# Supplementary Note: Sequence changes in a 94-residue minibinder against an archaeal N-acetyltransferase

The target is ribosomal protein S18-alanine N-acetyltransferase from Candidatus Bathyarchaeota archaeon, an enzyme family that acetylates the N-terminal alanine of ribosomal protein S18.

Target sequence: MEFRIRRATFEDLNSLVEIEAECFTDEAFTKNQLEYCLKSSDFVSLVALVDEKIVGFIIGSIEILGNETAGHVYTLDIMKEYRKKGFGGKLLDSFESILVEKGVRTVYLEVRVDNIPARRLYSKHGYRPFKTLKDYYEPKVDAVMLRKFLRP

Starting binder sequence: MSEEEKKKKEREEAKELAKEAEELYEELKNLPEEEKKKKIKELFKKWLEKAKENKSVRRVMGQAILKFAGVFKGAREVADEALEKLSILEEQDQ

Here is the predicted structure of the unmutated complex.
Amino acid sequence: MEFRIRRATFEDLNSLVEIEAECFTDEAFTKNQLEYCLKSSDFVSLVALVDEKIVGFIIGSIEILGNETAGHVYTLDIMKEYRKKGFGGKLLDSFESILVEKGVRTVYLEVRVDNIPARRLYSKHGYRPFKTLKDYYEPKVDAVMLRKFLRP
Amino acid sequence: MSEEEKKKKEREEAKELAKEAEELYEELKNLPEEEKKKKIKELFKKWLEKAKENKSVRRVMGQAILKFAGVFKGAREVADEALEKLSILEEQDQ
């Protein structure tokens, strides 16, 4: 099986919509939201391919955070059949490399405290908790902010 | 006003929007869904006016819209509407 990562293009939109719907139900980004990310140069969107089939993607950006800039991951999706094969980590690595090239030294994200698989993935890749956001998604559903410091 | 002073003012305005977005996440989380929609819609209207003249604001606005859509269940339709308007504005400057 041949694996590779590349920048997402507008032609990938329907594949991303399908993967997003598989990974999320009520909280999935809409087609319009994914389209905006693919068309805007302010977002960094990457796809993971196995034998030329899109099996996952990551969308992030470079944001203003106080007096600094930081990377932010909006979503990281892997098709169910392709999970636990290291593809999520490889998407993160590729995203982080783009940020390092742009001089960004910090990446952060939010994840539900009860999303154990996602938290294990990020922890394994060097993300550490730094803030708890109480009732972030809905009452009694907290988020944890995870952060990684990137090396040049 | 010099080009450097204008760009500095534009960056400061974008920083103010980013801070406003961060503060609103905390203020909105415990409101009823209809109240969240109303406040988010009002905020996006305010930001669109600023975005007409300030490209740095457009970037922050797009990023904030995506964050609100990912967090608040009732924000998806409002977020889509705002992104459509922002896209039209970006196309007009192409």
């Amino acid at each position: 099986m041949e694996f590779r990562i590349r920048r997402a293009t507008f032609e990938d939109l329907n594949s991303l919509v399908e993967i997003e719907a598989e990974c999320f139900t009520d909280e999935a980004f809409t087609k319009n939201q994914l389209e905006y990310c693919l068309k805007s140069s302010d977002f960094v969107s990457l796809v993971a391919l196995v034998d030329e089939k899109i099996v996952g993607f990551i969308i992030g950006s470079i944001e203003i955070l106080g007096n600094e800039t930081a990377g932010h991951v909006y979503t990281l999706d892997i098709m169910k059949e392709y999970r636990k094969k290291g593809f999520g980590g490889k998407l993160l690595d590729s995203f982080e490399s783009i940020l390092v090239e742009k001089g960004v030294r910090t990446v952060y994200l939010e994840v539900r405290v009860d999303n154990i698989p996602a938290r294990r993935l990020y922890s394994k890749h060097g993300y550490r908790p730094f803030k708890t956001l109480k009732d972030y998604y809905e009452p009694k559903v907290d988020a944890v902010m995870l952060r990684k410091f990137l090396r040049p | 006003m010099s080009e450097e002073e204008k760009k500095k003012k534009e960056r400061e305005e974008a920083k103010e929007l980013a801070k406003e977005a961060e503060e609103l996440y905390e203020e909105l989380k415990n409101l009823p869904e209809e109240e969240k929609k109303k406040k988010i819609k009002e905020l996006f209207k305010k930001w669109l006016e600023k975005a007409k003249e300030n490209k740095s604001v457009r970037r922050v606005m797009g990023q904030a819209i995506l964050k609100f859509a990912g967090v608040f269940k009732g924000a998806r339709e409002v977020a889509d509407e705002a992104l459509e308007k922002l896209s039209i504005l970006e196309e007009q400057d192409q």

Structures and changes in binding alike are computed here; nothing is measured at the bench.

The modeled site combines a target helix (Asn32, Gln33, Tyr36, Cys37), the neighboring loop residues Phe29, Thr30, Asp42 and Phe43, strand residues including Ser61 to Leu65, His72, Tyr74 and Glu110, and a loop around Tyr136. It is part greasy, part acidic. In the starting design, binder helix 3 places Leu66 among target Phe29, Gln33, Cys37, Phe43 and Tyr74, while binder Lys67 pairs with target Glu63. Binder helix 4 supplies Asp80, hydrogen-bonded to target Thr30 and Gln33, and Leu83 and Leu86, which rest on target Tyr36.

Each trial alters the reference, meaning the best design so far, which at first is the starting design. A change joins the reference only if it is predicted to improve binding.

## 1. Trial 1: A69G

The modeled complex suggests that A69G, versus the reference, greatly loosens binding to the target. Binder Ala69, on helix 3, lies at the margin of target Phe29 and Gln33; Gly69 keeps only a faint contact with Gln33. Elsewhere, binder Gln63 no longer rests on target Ser61, and binder Asp80 loses its hydrogen bond to target Gln33. The missing methyl group probably leaves this spot underfilled. The reference keeps Ala69.

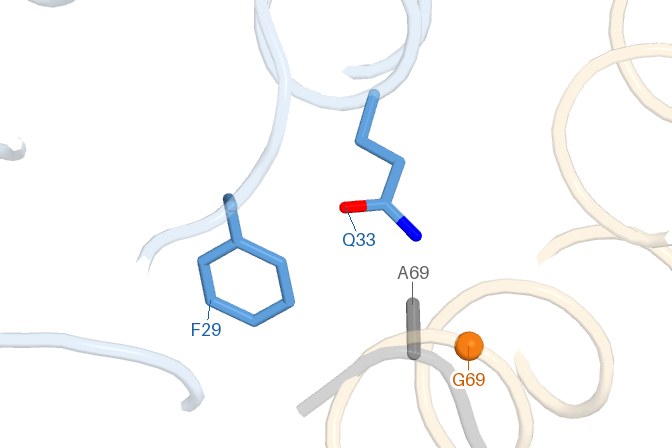
Close-up of A69G near target Phe29 and Gln33, with the old side chain in gray, the new one in orange and target residues in blue. Each close-up shows one of several predicted models, with close polar atoms joined by dashes; the description keeps to bonds found in a majority of the models.

## 2. Trial 2: R76S

Predicted outcome of R76S: it stabilizes the complex with the target. On binder helix 4, the side chain of Arg76 hydrogen-bonds to the backbone of target Asp26 and Ala28. Ser76 gives this up, and its own backbone bonds to target Gln33 instead. Binder Lys15 also loses its contact with target Ile64. A small polar side chain may simply suit this position better than a long charged one, though the contact changes alone do not settle the matter. R76S enters the reference.

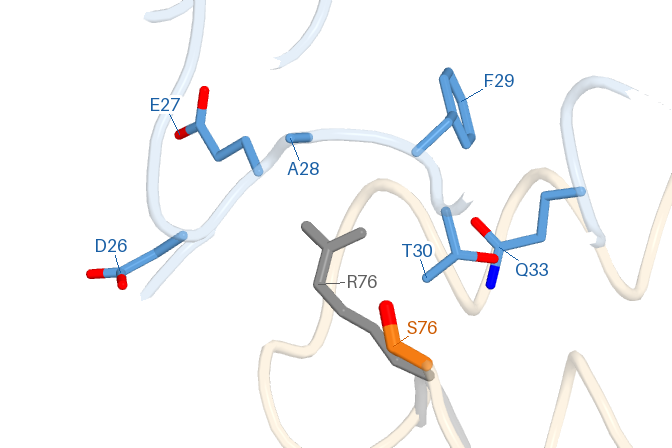
Close-up of R76S beside target Asp26 to Thr30 and Gln33.

## 3. Trial 3: E10Y

The E10Y variant is predicted to associate with the target far less readily than the reference. Residue 10 is on binder helix 1 and has no lasting contact with the target, either as Glu or as Tyr. The mutation replaces a charged side chain with a bulky aromatic one, but the contacts do not explain so large a loss. Glu10 stays in the reference.

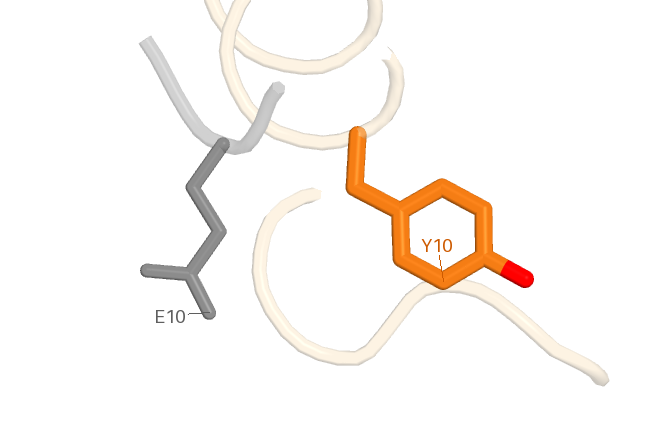
Close-up of E10Y, with the old binder laid onto the new pose and no target residue near enough to be drawn.

## 4. Trial 4: R59Y and Q63S

The modeled complex suggests that R59Y with Q63S, versus the reference, greatly loosens binding to the target. Both residues are on binder helix 3. Tyr59 still lies against target Asp42, as Arg59 does, but without the positive charge that suits an acidic neighbor. Gln63 touches target Ser61 and Glu63 and reaches the backbone of target Ile62; the shorter Ser63 bonds to target Glu63 and Tyr74 but loses Ile62. Lost charge and lost reach could each contribute, and the pair cannot be separated. Neither mutation is kept.

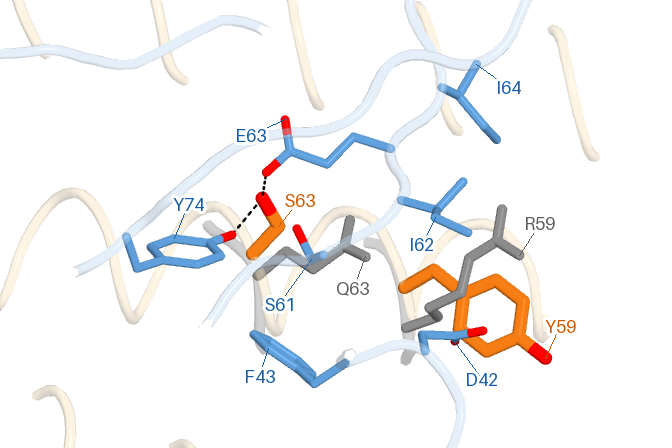
Close-up of R59Y and Q63S near target Asp42, Phe43, Ser61 to Ile64 and Tyr74.

## 5. Trial 5: D80R

Predicted outcome of D80R: it strongly destabilizes the complex with the target. On binder helix 4, Asp80 hydrogen-bonds to target Thr30 and Gln33 and sits against Thr30 and Asn32. The model cannot place Arg80 reliably, so no replacement contacts can be claimed. The likely cause is that a larger side chain of opposite charge cannot take over the compact polar role of Asp. Asp80 remains.

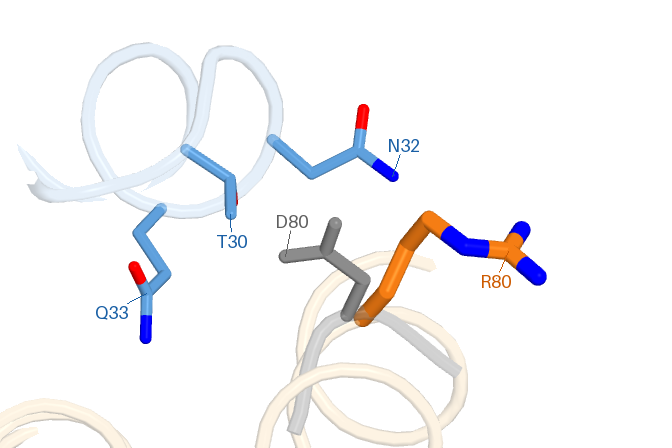
Close-up of D80R near target Thr30, Asn32 and Gln33.

## 6. Trial 6: E10F and L83M

The variant carrying E10F and L83M is predicted to associate with the target far less readily than the reference. Glu10 has no steady target contact, whereas Leu83, on binder helix 4, rests on target Gln33 and Tyr36. Neither new side chain is placed with confidence. Met83 may hold Tyr36 less well, but an aromatic residue at position 10 already coincides with a large predicted loss in E10Y, so the blame cannot be assigned. Both mutations are dropped.

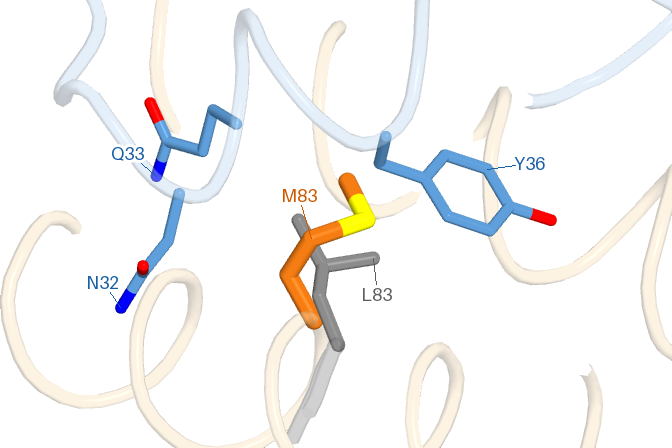
Close-up of L83M near target Asn32, Gln33 and Tyr36.

## 7. Trial 7: L66I

The modeled complex suggests that L66I, versus the reference, tightens binding to the target. Position 66 is at the greasy center of binder helix 3, and Ile66 touches the same target residues as Leu66: Phe29, Gln33, Cys37, Phe43 and Tyr74. The two side chains are equally large and equally nonpolar, so the different branching may fit the pocket better; the contact list itself shows no reason. L66I joins R76S in the reference.

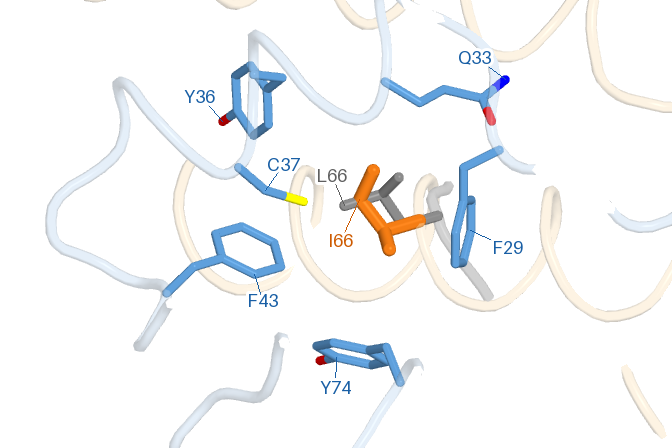
Close-up of L66I among target Phe29, Gln33, Tyr36, Cys37, Phe43 and Tyr74.

## 8. Trial 8: S87T

Predicted outcome of S87T: it leaves the complex with the target essentially unchanged. Residue 87, on binder helix 4, only grazes target Tyr36, and one extra methyl group does not alter that. Binder Ala18 gains a contact with target Ile64, with no visible benefit. So small a change at the edge of the interface plausibly matters little. Ser87 is retained.

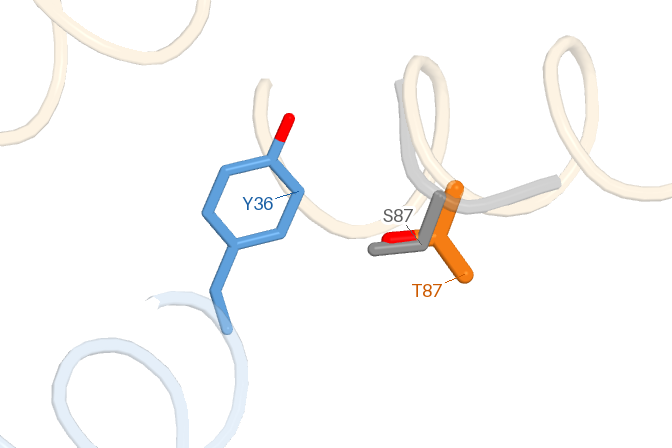
Close-up of S87T near target Tyr36.

## 9. Trial 9: Q63F

The Q63F variant is predicted to associate with the target less readily than the reference. Gln63 rests on target Ser61 and hydrogen-bonds to the backbone of target Ile62. Phe63 touches more of the target, namely Asp42, Phe43, Ser61, Ile62 and Glu63, but cannot make that bond. Binder Lys67 also loses its contact with target His72. Extra aromatic surface apparently does not repay the lost polar contact here. Gln63 stays.

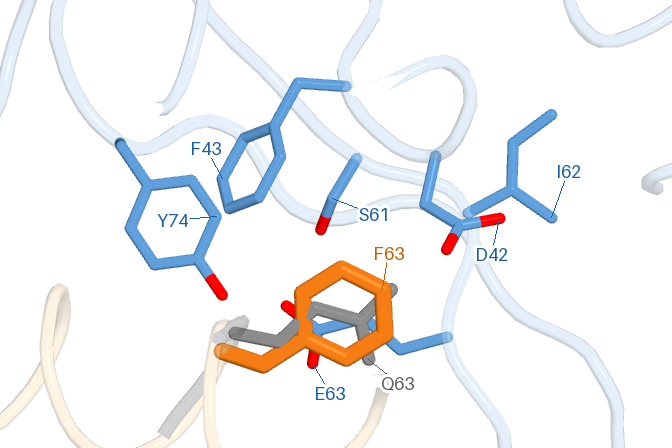
Close-up of Q63F near target Asp42, Phe43, Ser61 to Glu63 and Tyr74.

## 10. Trial 10: R58Y and K67F

The modeled complex suggests that R58Y with K67F, versus the reference, greatly loosens binding to the target. Both residues are on binder helix 3. Position 58 merely skims target Tyr36 before and after. Lys67 forms a salt bridge with target Glu63 and lies on target His72; Phe67 keeps His72 but has no charge to offer Glu63. That loss is a reasonable suspect, although R58Y is not tested alone. The reference is unaltered.

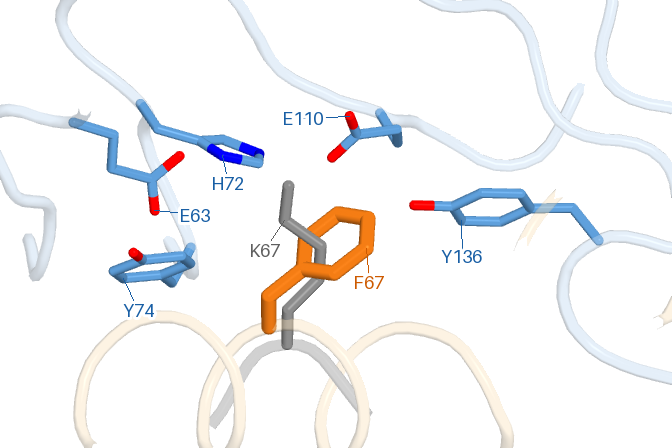
Close-up of K67F near target Glu63, His72, Tyr74, Glu110 and Tyr136.

## 11. Trial 11: G62K and S87K

Predicted outcome of G62K with S87K: the pair strongly destabilizes the complex with the target. Gly62, on binder helix 3, scarcely meets target Tyr36 and Phe43. Lys62 lies on both and forms a salt bridge with target Asp42, while Lys87 still only grazes Tyr36. Binder Leu86, however, loses Tyr36. The added bulk may disturb this greasy contact, but the gains at Lys62 leave the result largely unexplained, and the two mutations are not separated. Neither is adopted.

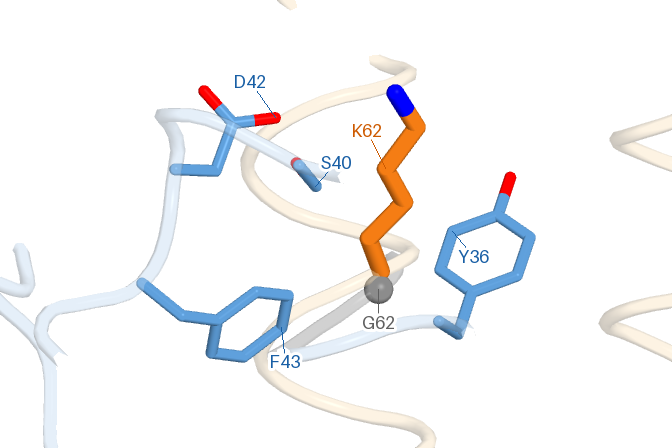
Close-up of G62K near target Tyr36, Ser40, Asp42 and Phe43.

## 12. Trial 12: S56E and K67R

The variant carrying S56E and K67R is predicted to associate with the target more readily than the reference. Residue 56, on binder helix 3, has no steady target contact in either form. At position 67, Lys pairs with target Glu63 and lies on His72; Arg67 pairs with target Glu110 instead and covers both His72 and Tyr74. The larger cation probably serves this acidic, aromatic patch well, though S56E may also contribute. Both mutations enter the reference.

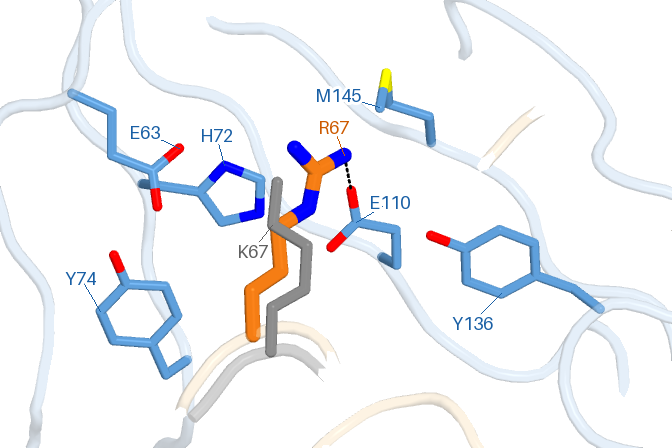
Close-up of K67R near target Glu63, His72, Tyr74, Glu110, Tyr136 and Met145.

## 13. Trial 13: E22P

The modeled complex suggests that E22P, versus the reference, does not appreciably change binding to the target. Glu22, on binder helix 1, touches target Leu65 but also sits near the like-charged target Glu63. Pro22 makes no steady contact. Binder Glu26 loses its salt bridge with target Lys131, while binder Lys29 gains a bond to the backbone of target Lys134. Relief from the like charge may offset what is lost. Glu22 remains.

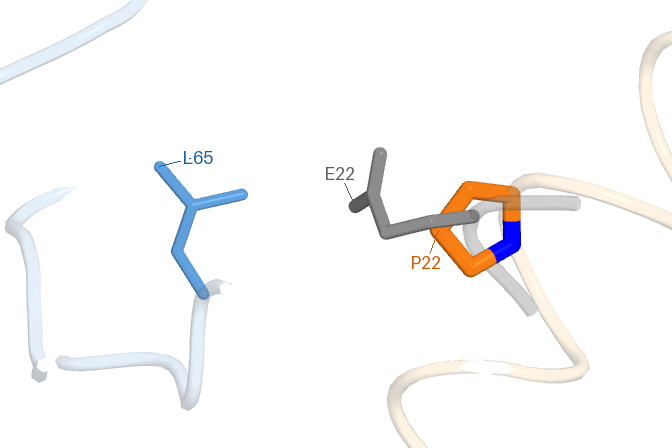
Close-up of E22P near target Leu65.

## 14. Trial 14: E22I and V71S

Predicted outcome of E22I with V71S: the pair leaves the complex with the target about as stable as before. Ile22 only brushes target Ile64 and Leu65. In the loop after binder helix 3, Val71 touches target Tyr136 and Tyr137, and the smaller, more polar Ser71 keeps only Tyr136. These contacts may contribute little, or the two effects may cancel. The reference stands.

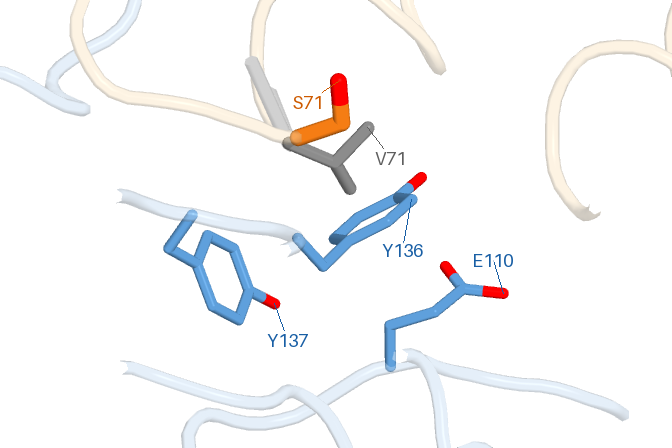
Close-up of V71S near target Glu110, Tyr136 and Tyr137.

## 15. Trial 15: Y25W

The Y25W variant is predicted to associate with the target about as readily as the reference. Tyr25, on binder helix 1, barely meets target Tyr136, whereas the larger aromatic Trp25 lies firmly against it. Meanwhile, binder Phe72 loses Tyr136 and binder Lys73 loses its salt bridge with target Glu138. The gain and losses plausibly balance. Tyr25 is kept.

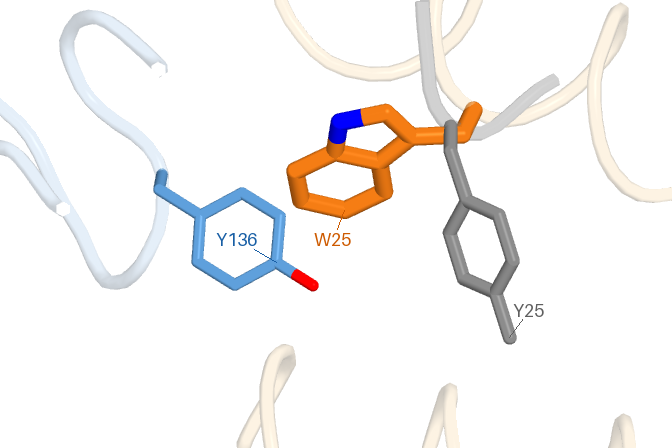
Close-up of Y25W near target Tyr136.

## The resulting design and what the target wants

The best design overall is the reference left after trial 12, which carries S56E, L66I, K67R and R76S. It is predicted to bind far more strongly than the starting design.

Final binder sequence: MSEEEKKKKEREEAKELAKEAEELYEELKNLPEEEKKKKIKELFKKWLEKAKENKEVRRVMGQAIIRFAGVFKGASEVADEALEKLSILEEQDQ

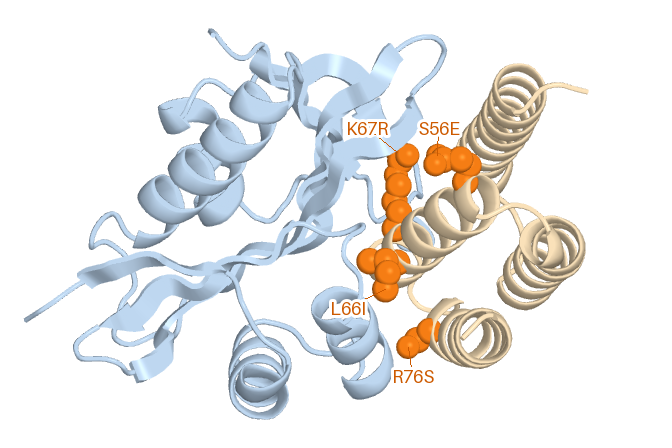
The whole final complex, with the target in pale blue, the binder in pale orange and the side chains that differ from the start as orange spheres.

The predictions favor a binder whose helix 3 sets a branched aliphatic side chain at position 66 into the pocket of target Phe29, Gln33, Cys37, Phe43 and Tyr74, with Ile ahead of Leu. Next to it, position 67 seems to want a positive charge facing target Glu63 or Glu110. Arg looks best and Phe poor, but each was tried alongside another mutation. Position 63 favors Gln, which reaches the target backbone: Phe alone is worse, and Ser fails in a pair. Position 69 favors Ala over Gly.

On helix 4, the predictions favor a compact acidic residue at position 80, facing target Thr30 and Gln33, and Ser rather than Arg at position 76. Leu83 and Leu86 supply greasy contact with target Tyr36, though Met83 is tested only together with E10F.

Some positions call for caution. Tyr at position 10 is predicted to be costly despite touching nothing, and Lys at position 62 comes with a large loss in a pair, even with a new salt bridge. Positions 22 and 25, and position 87 when changed to Thr, appear tolerant. The broader lesson is that more contacts do not ensure stronger predicted binding: matching charge, size and polarity to each part of the site appears to matter more.